The target is the toxin CcdB from Azospirillaceae: MRHLDVCINPDAAGSPDHPVPYLLVVQGDHVEVATSRVVIPLARLHPGSPVARELTPVVEVAGERLVVMSPLIAGIPVRDIGPAVASLTERHSEIRRAIDVLTGDF

The starting binder is a nanobody, numbered sequentially rather than by an antibody scheme: QVQLVESGGGLVQPGGSLRLSCAASGFTFSSHAMTWVRQAPGKGPEWIAVIYFDKPFPRTDSTKGRFTISRDNAKNTLYLQMTSLKPEDTALYYCAKNRSAFSGPDYRGPGTQVTVSS

In silico complex, binder last:
Amino acid sequence: MRHLDVCINPDAAGSPDHPVPYLLVVQGDHVEVATSRVVIPLARLHPGSPVARELTPVVEVAGERLVVMSPLIAGIPVRDIGPAVASLTERHSEIRRAIDVLTGDF
Amino acid sequence: QVQLVESGGGLVQPGGSLRLSCAASGFTFSSHAMTWVRQAPGKGPEWIAVIYFDKPFPRTDSTKGRFTISRDNAKNTLYLQMTSLKPEDTALYYCAKNRSAFSGPDYRGPGTQVTVSS
């Protein structure tokens, strides 16, 4: 798995209405940690979803609109991350901005 | 030892309300995502709501906004507020601890029975 890969969330397997179908890998490819990855969950967009412009941008994966839930950023074991099914490399600047807002861009 | 003990179930009439509680011990409660799951007779388990730290995600299709998941980290307690209960909500309700932030449950309690009947 590589930086900005969109991976299946195994927690959502077998449940098509689960709120978090994917995990976005935000760990840089040059970070040498073999056993874990830093990810941001991608949550299904619904009326009333909390969306904060730059912090939680909206993206599209497989025809579905999803919220980048940056405040739920976490390091998790690689074994808990499903296969990559898409990439958000074309949205790199928006993802980078969300992380900057999260981590200290006051 | 991980321990989850559900309470607050019982017999309730259609349209009624219940608040389920889950007392947690044996792990750092605040550092784990938590899930409510139900299992009706003759059916497989159905997730009802998950809370990722402070962000609740209730299931919207089968519960239609009638159920609210919440937690109190100071009391090591998970809650499910249920309103406008229907006979199809009859099930054994389980509290579950997720294994990692987004990985599925690795421990669940014995459950509390909710029966909705006139």
């Amino acid at each position: 798995m590589r930086h900005l890969d969109v991976c299946i969330n195994p927690d959502a397997a077998g449940s098509p209405d689960h709120p978090v179908p994917y995990l976005l890998v935000v760990q840089g490819d040059h970070v040498e940690v073999a056993t874990s990855r830093v990810v941001i969950p991608l949550a299904r967009l619904h009326p009333g979803s909390p969306v904060a412009r730059e912090l939680t941008p909206v993206v599209e994966v497989a025809g579905e609109r999803l919220v980048v839930m940056s405040p739920l950023i976490a390091g998790i074991p690689v074994r808990d991350i499903g296969p990559a099914v898409a990439s958000l490399t074309e949205r790199h600047s928006e993802i980078r901005r969300a992380i900057d807002v999260l981590t200290g861009d006051f | 030892q991980v321990q989850l003990v559900e309470s607050g179930g019982g017999l309730v009439q259609p349209g009624g309300s219940l608040r389920l509680s889950c007392a947690a011990s044996g792990f750092t409660f605040s550092s784990h995502a938590m899930t409510w799951v139900r299992q009706a007779p003759g059916k497989g388990p159905e997730w009802i709501a998950v809370i990722y730290f402070d962000k609740p995600f209730p299931r919207t299709d089968s519960t239609k906004g009638r159920f609210t998941i919440s937690r109190d980290n100071a009391k090591n307690t998970l809650y499910l507020q249920m309103t406008s209960l229907k006979p199809e909500d009859t099930a054994l309700y389980y509290c579950a601890k997720n294994r990692s932030a987004f990985s599925g449950p690795d421990y669940r309690g014995p459950g509390t029975q909710v029966t909705v009947s006139s």

All structures and changes in binding described here come from computational prediction, not from laboratory measurement.

The first candidate carries F102D in CDR3, and predicted affinity falls sharply. In the starting design, F102 sits against a hydrophobic patch formed by the target's L23, V39, P41, L72, A74 and I76, most of them on strands. With aspartate there, the model cannot place the nanobody reliably. The likely cost is twofold: the ring's packing is lost, and a carboxylate faces nonpolar side chains that cannot replace its water.

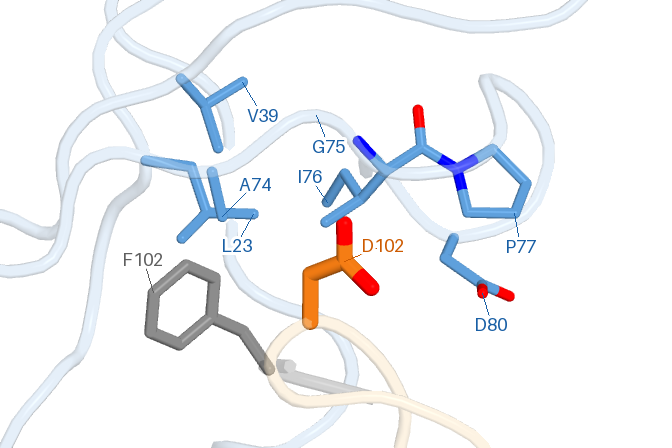
F102D overlaid on the earlier pose, with the old side chain gray, the new one orange and target residues, including L23, V39, A74 and I76, blue. Only one of the repeated predictions is pictured each time, with dashes for its possible hydrogen bonds; some don't hold up in repeat predictions, and the text doesn't count them.

N98M, also in CDR3, is predicted to be strongly deleterious. N98 only grazes the target's D11, yet the methionine variant has no convincing binding mode. So slight a contact does not explain the loss. Perhaps the small polar amide helps shape the loop, or a longer, nonpolar side chain fits poorly beside that aspartate.

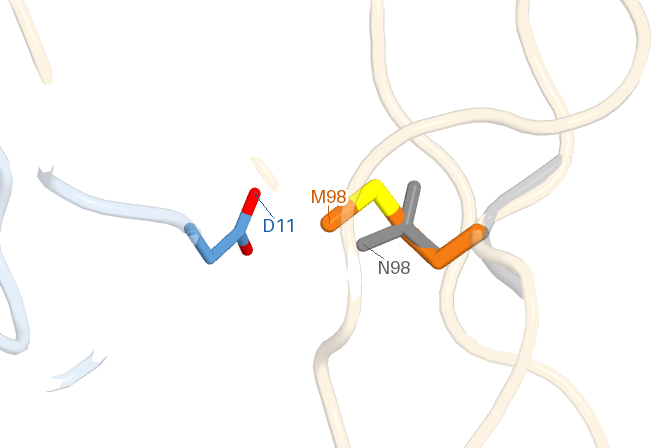
N98M superimposed on the earlier pose, beside the target's D11.

With R99W, the nanobody is much less likely to bind, by the model. This CDR3 arginine forms a salt bridge with the target's D80, although it also lies near the target's positively charged R79. Tryptophan removes both the attraction and the repulsion while adding a rigid, bulky ring, and the docking becomes uncertain. The salt bridge may matter more than the nearby like charge, though bulk could also contribute.

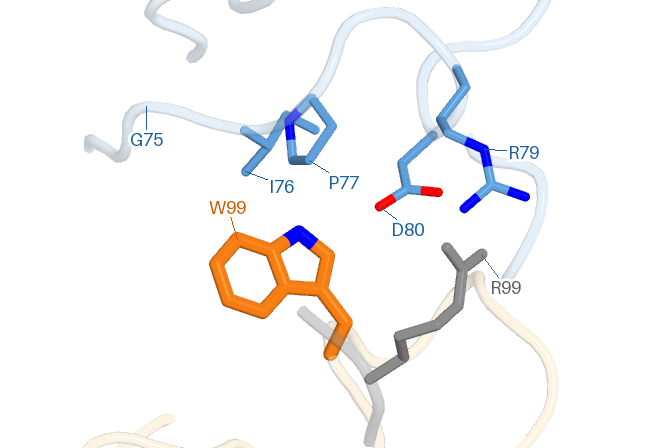
R99W laid onto the earlier pose, with target residues including I76, R79 and D80.

In CDR2, F57M is expected to hurt badly. F57 rests against the target's P19, A43 and L72, whereas the methionine variant yields no dependable complex. Methionine is still hydrophobic, so nonpolar character alone seems insufficient. A broad, flat ring probably spans these residues better than a flexible chain.

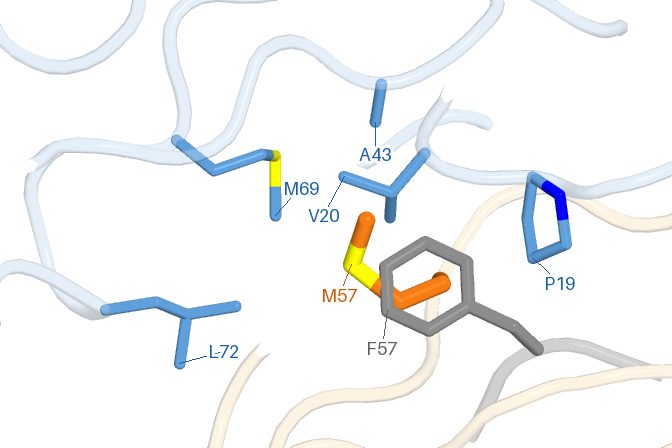
F57M among the target's P19, V20, A43, M69 and L72.

The next candidate, R99Q, lowers predicted affinity. Glutamine is polar and fairly long, but it cannot form the salt bridge to the target's D80, and again the model is unsure where the nanobody sits. Both uncharged replacements lose ground, which suggests that the positive charge matters. The smaller penalty here may mean that glutamine is easier to accommodate than tryptophan.

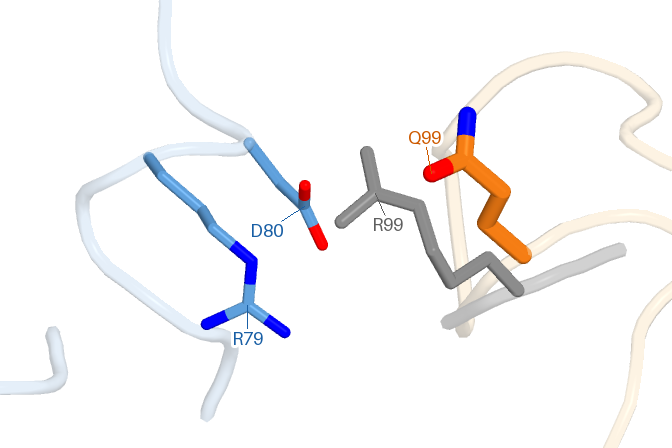
R99Q next to the target's R79 and D80.

S103G edits CDR3, and predicted affinity rises sharply. S103 leans on the target's D80 and hydrogen bonds to it, while glycine only brushes D80 and D11. The gains appear elsewhere: the binder's Y52 acquires a hydrogen bond to the target's N9, and its F53 meets the target's L72 and A74, although the backbone bond from binder G104 to target D11 is lost. Glycine plausibly relieves crowding or permits a turn that seats the nanobody better. This candidate becomes the current lead.

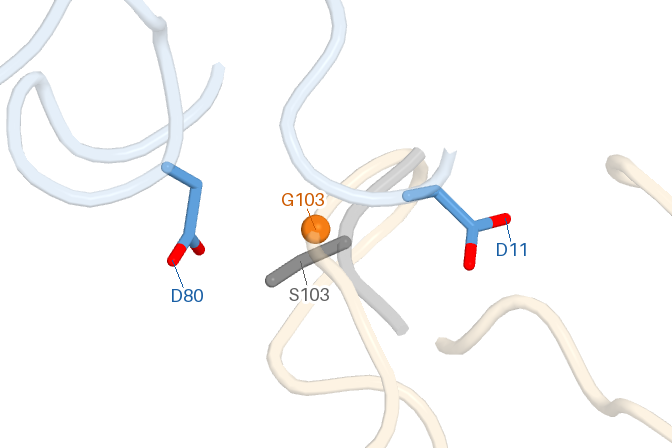
S103G with the target's D11 and D80.

On that background, F57L is predicted to be highly deleterious. In the current lead, F57 covers the target's P19, V20 and L72, but leucine reaches only P19. The binder's Y52 picks up contact with L72 while losing its bond to the target's N9, and the binder's R99 no longer packs against the target's D80. Together with the methionine result, this points to a need for the ring's size and shape.

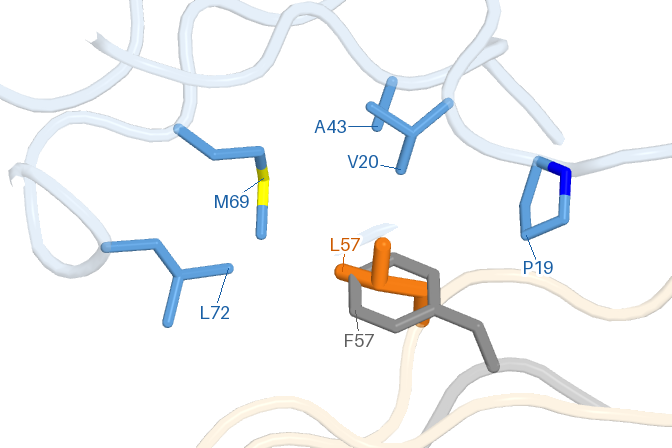
F57L among the target's P19, V20, A43, M69 and L72.

G104R makes binding more likely, by the model. G104, in CDR3, has only a marginal contact with the target's D11, whereas arginine lies against the neighbouring helical residue, P10. No new salt bridge appears, so the benefit may come from touching P10, or from steadying a loop that otherwise has two consecutive glycines. The edit joins S103G in the current lead.

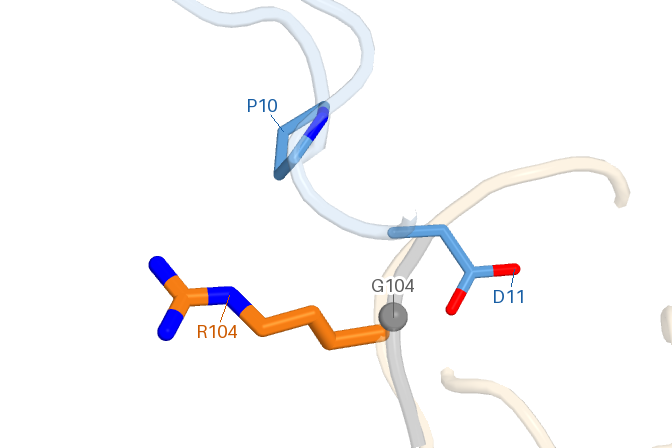
G104R beside the target's P10 and D11.

D54N, in CDR2, is predicted to be neutral. Neither the aspartate nor the asparagine holds a consistent contact with the target, so removing the charge while keeping the shape presumably changes little at the interface. The current lead keeps D54.

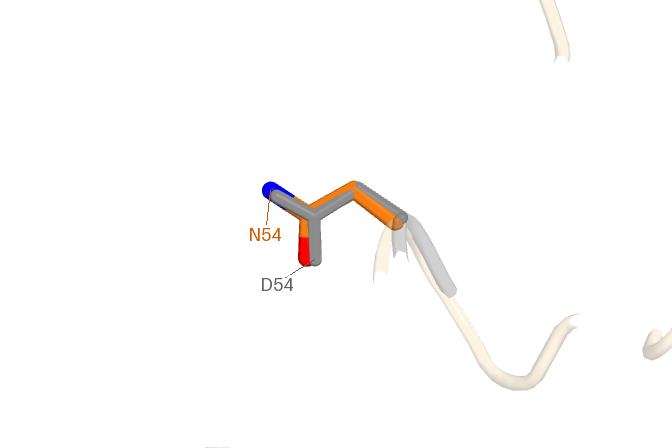
D54N, with no target residue near enough to be drawn.

Predicted affinity falls with F102I. Isoleucine retains the target's L23, P41 and I76 but loses V39, L72 and A74, and a new contact between binder S100 and target P77 evidently does not compensate. Unlike aspartate, it has suitable chemistry for the patch, but the shorter, branched side chain appears unable to cover it as phenylalanine does.

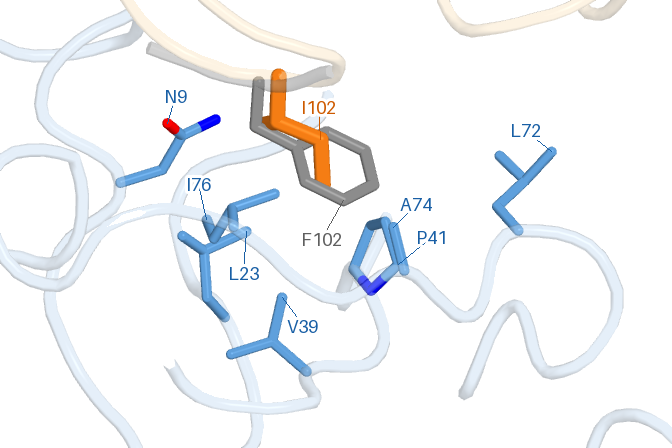
F102I with target residues including L23, V39, P41, L72, A74 and I76.

A101P leaves predicted affinity essentially unchanged. A101, in CDR3, skims the target's A74 and I76, and proline packs more fully against I76. The loop seems to tolerate proline's restricted backbone, but the closer contact brings no clear return, and the edit is not carried forward.

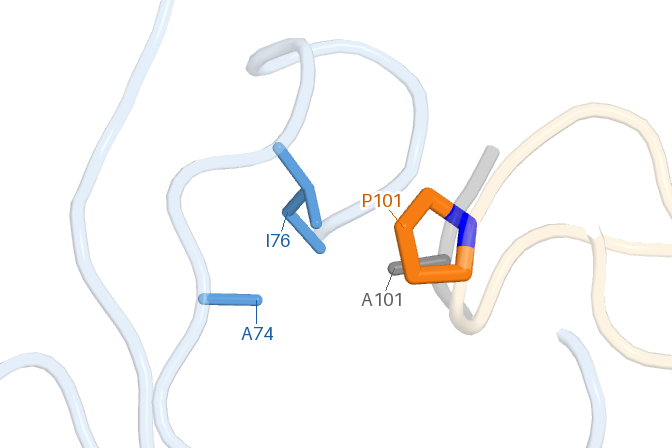
A101P alongside the target's A74 and I76.

Back in CDR2, F53G is expected to help. The F53 ring lies against the target's L72 and A74, and glycine leaves only a faint contact with L72. Meanwhile, the binder's Y52 gains packing with the target's H18, and its S100 with the target's I76. The local contacts do not explain the improvement, but the ring may have kept the other loop residues from settling closer. The current lead is now F53G+S103G+G104R.

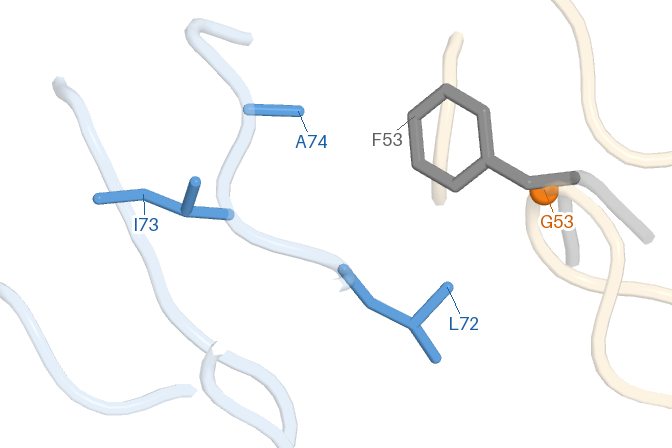
F53G near the target's L72, I73 and A74.

The neighbouring edit Y52D brings a steep drop in predicted affinity. Y52 does two jobs, hydrogen bonding to the target's N9 and D11 while packing against its H18 and V20. With aspartate, the model finds no trustworthy arrangement of the complex. The short side chain probably cannot do either job, and it would bring a negative charge toward D11.

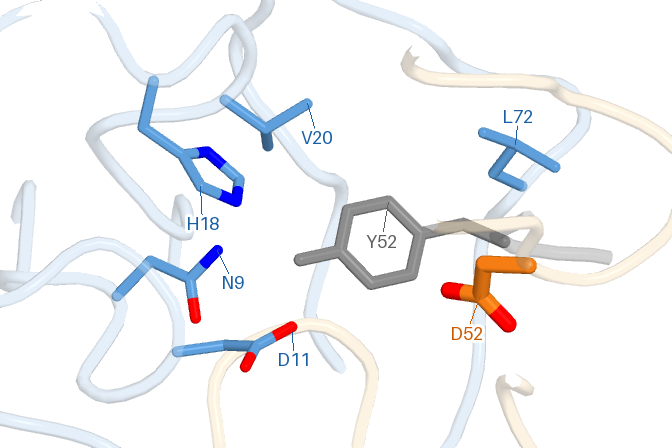
Y52D overlaid on the earlier pose, with the target's N9, D11, H18, V20 and L72.

By the model, the S100G candidate is far less likely to bind. S100, in CDR3, hydrogen bonds to the target's D80 and touches its I76. Glycine keeps no lasting contact, and the binder's R99 also loses its packing against D80. The serine hydroxyl therefore seems to pin this stretch of loop to the target, and the extra flexibility of glycine may add to the loss.

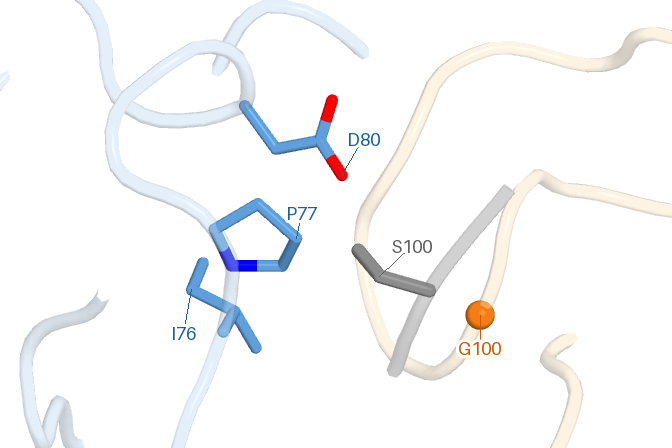
S100G with the target's I76, P77 and D80.

R104K makes no appreciable difference to predicted affinity. In the current lead, R104 rests on the target's P10 and hydrogen bonds to its backbone. Lysine keeps the packing without the bond, which suggests that this bond contributes little. Arginine stays.

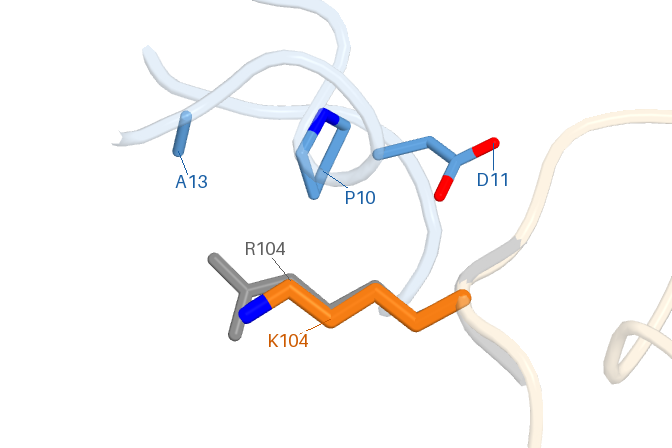
R104K beside the target's P10, D11 and A13.

R104S is likewise predicted to be neutral. Serine gives up the packing against the target's P10 but hydrogen bonds to the backbone of both P10 and D11. One kind of contact may be standing in for another, and neither positive charge nor a long side chain appears necessary. The current lead is unchanged.

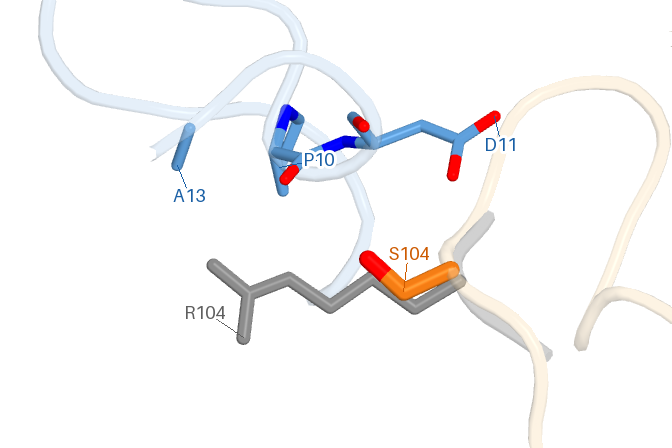
R104S beside the target's P10, D11 and A13.

R104F is expected neither to help nor to hurt. The ring lies against the target's P10 without arginine's hydrogen bond, and the binder's Y52 loses its contact with the target's H18. Basic, small polar and aromatic residues thus fare alike here. Arginine's advantage over glycine probably reflects something they all share, such as some contact with P10 or a less flexible backbone. R104 is retained.

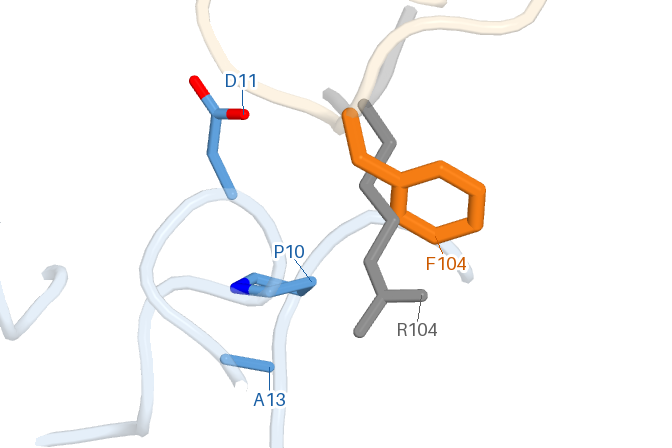
R104F beside the target's P10, D11 and A13.

With G103N, predicted affinity falls a long way. Glycine lightly touches the target's D11 and D80, and asparagine just grazes D11, so little changes locally. Farther off, the binder's W47 loses its hydrogen bond to target S15, its Y52 loses packing with target H18, and its R99 loses packing with target D80. Both serine and asparagine do much worse than glycine, suggesting that a side chain here disturbs how the whole nanobody is seated. The edit is dropped.

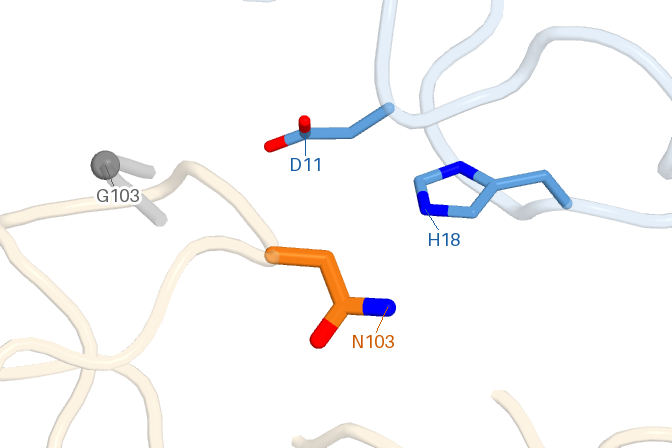
G103N with the earlier binder laid onto the new pose, near the target's D11 and H18.

The best design overall is F53G+S103G+G104R, with a confidently modelled interface and much higher predicted affinity than the start: QVQLVESGGGLVQPGGSLRLSCAASGFTFSSHAMTWVRQAPGKGPEWIAVIYGDKPFPRTDSTKGRFTISRDNAKNTLYLQMTSLKPEDTALYYCAKNRSAFGRPDYRGPGTQVTVSS

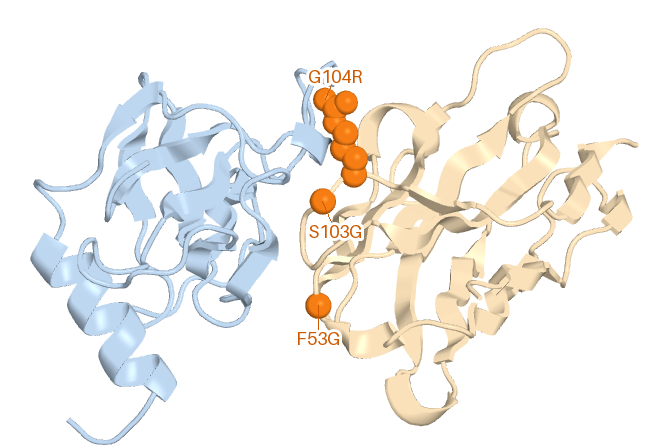
The whole final complex, with the target pale blue, the binder pale orange and side chains that differ from the start as orange spheres.

Against this CcdB, the predictions favor a binder built around three aromatic residues. F102 covers the target's hydrophobic patch of L23, V39, P41, L72, A74 and I76, and F57 spans the target's P19, V20 and L72. Y52 combines packing against the target's H18 and V20 with hydrogen bonds to its N9 and D11. Alongside these, the target's D80 is best met by a positive charge at binder position 99 and a small hydrogen bond donor at 100, here arginine and serine. The binder's N98, which bonds to the target's D11 in the final model, is preferred over methionine. Framework W47 also contacts the target's S15, H18 and P19, and the binder's K55 touches target L72, but no edit tests either.

Around those anchors, the predictions favor glycine at binder position 103, and glycine over phenylalanine at 53, apparently because leaving room lets the other residues engage. Position 104 accepts varied side chains that reach the target's P10, while 54 tolerates asparagine and 101 tolerates proline. The choices to avoid, by the model, are aspartate at 52 or 102, aliphatic substitutes for the rings at 57 and 102, removal of the D80 partners at 99 and 100, and even a modest side chain at 103.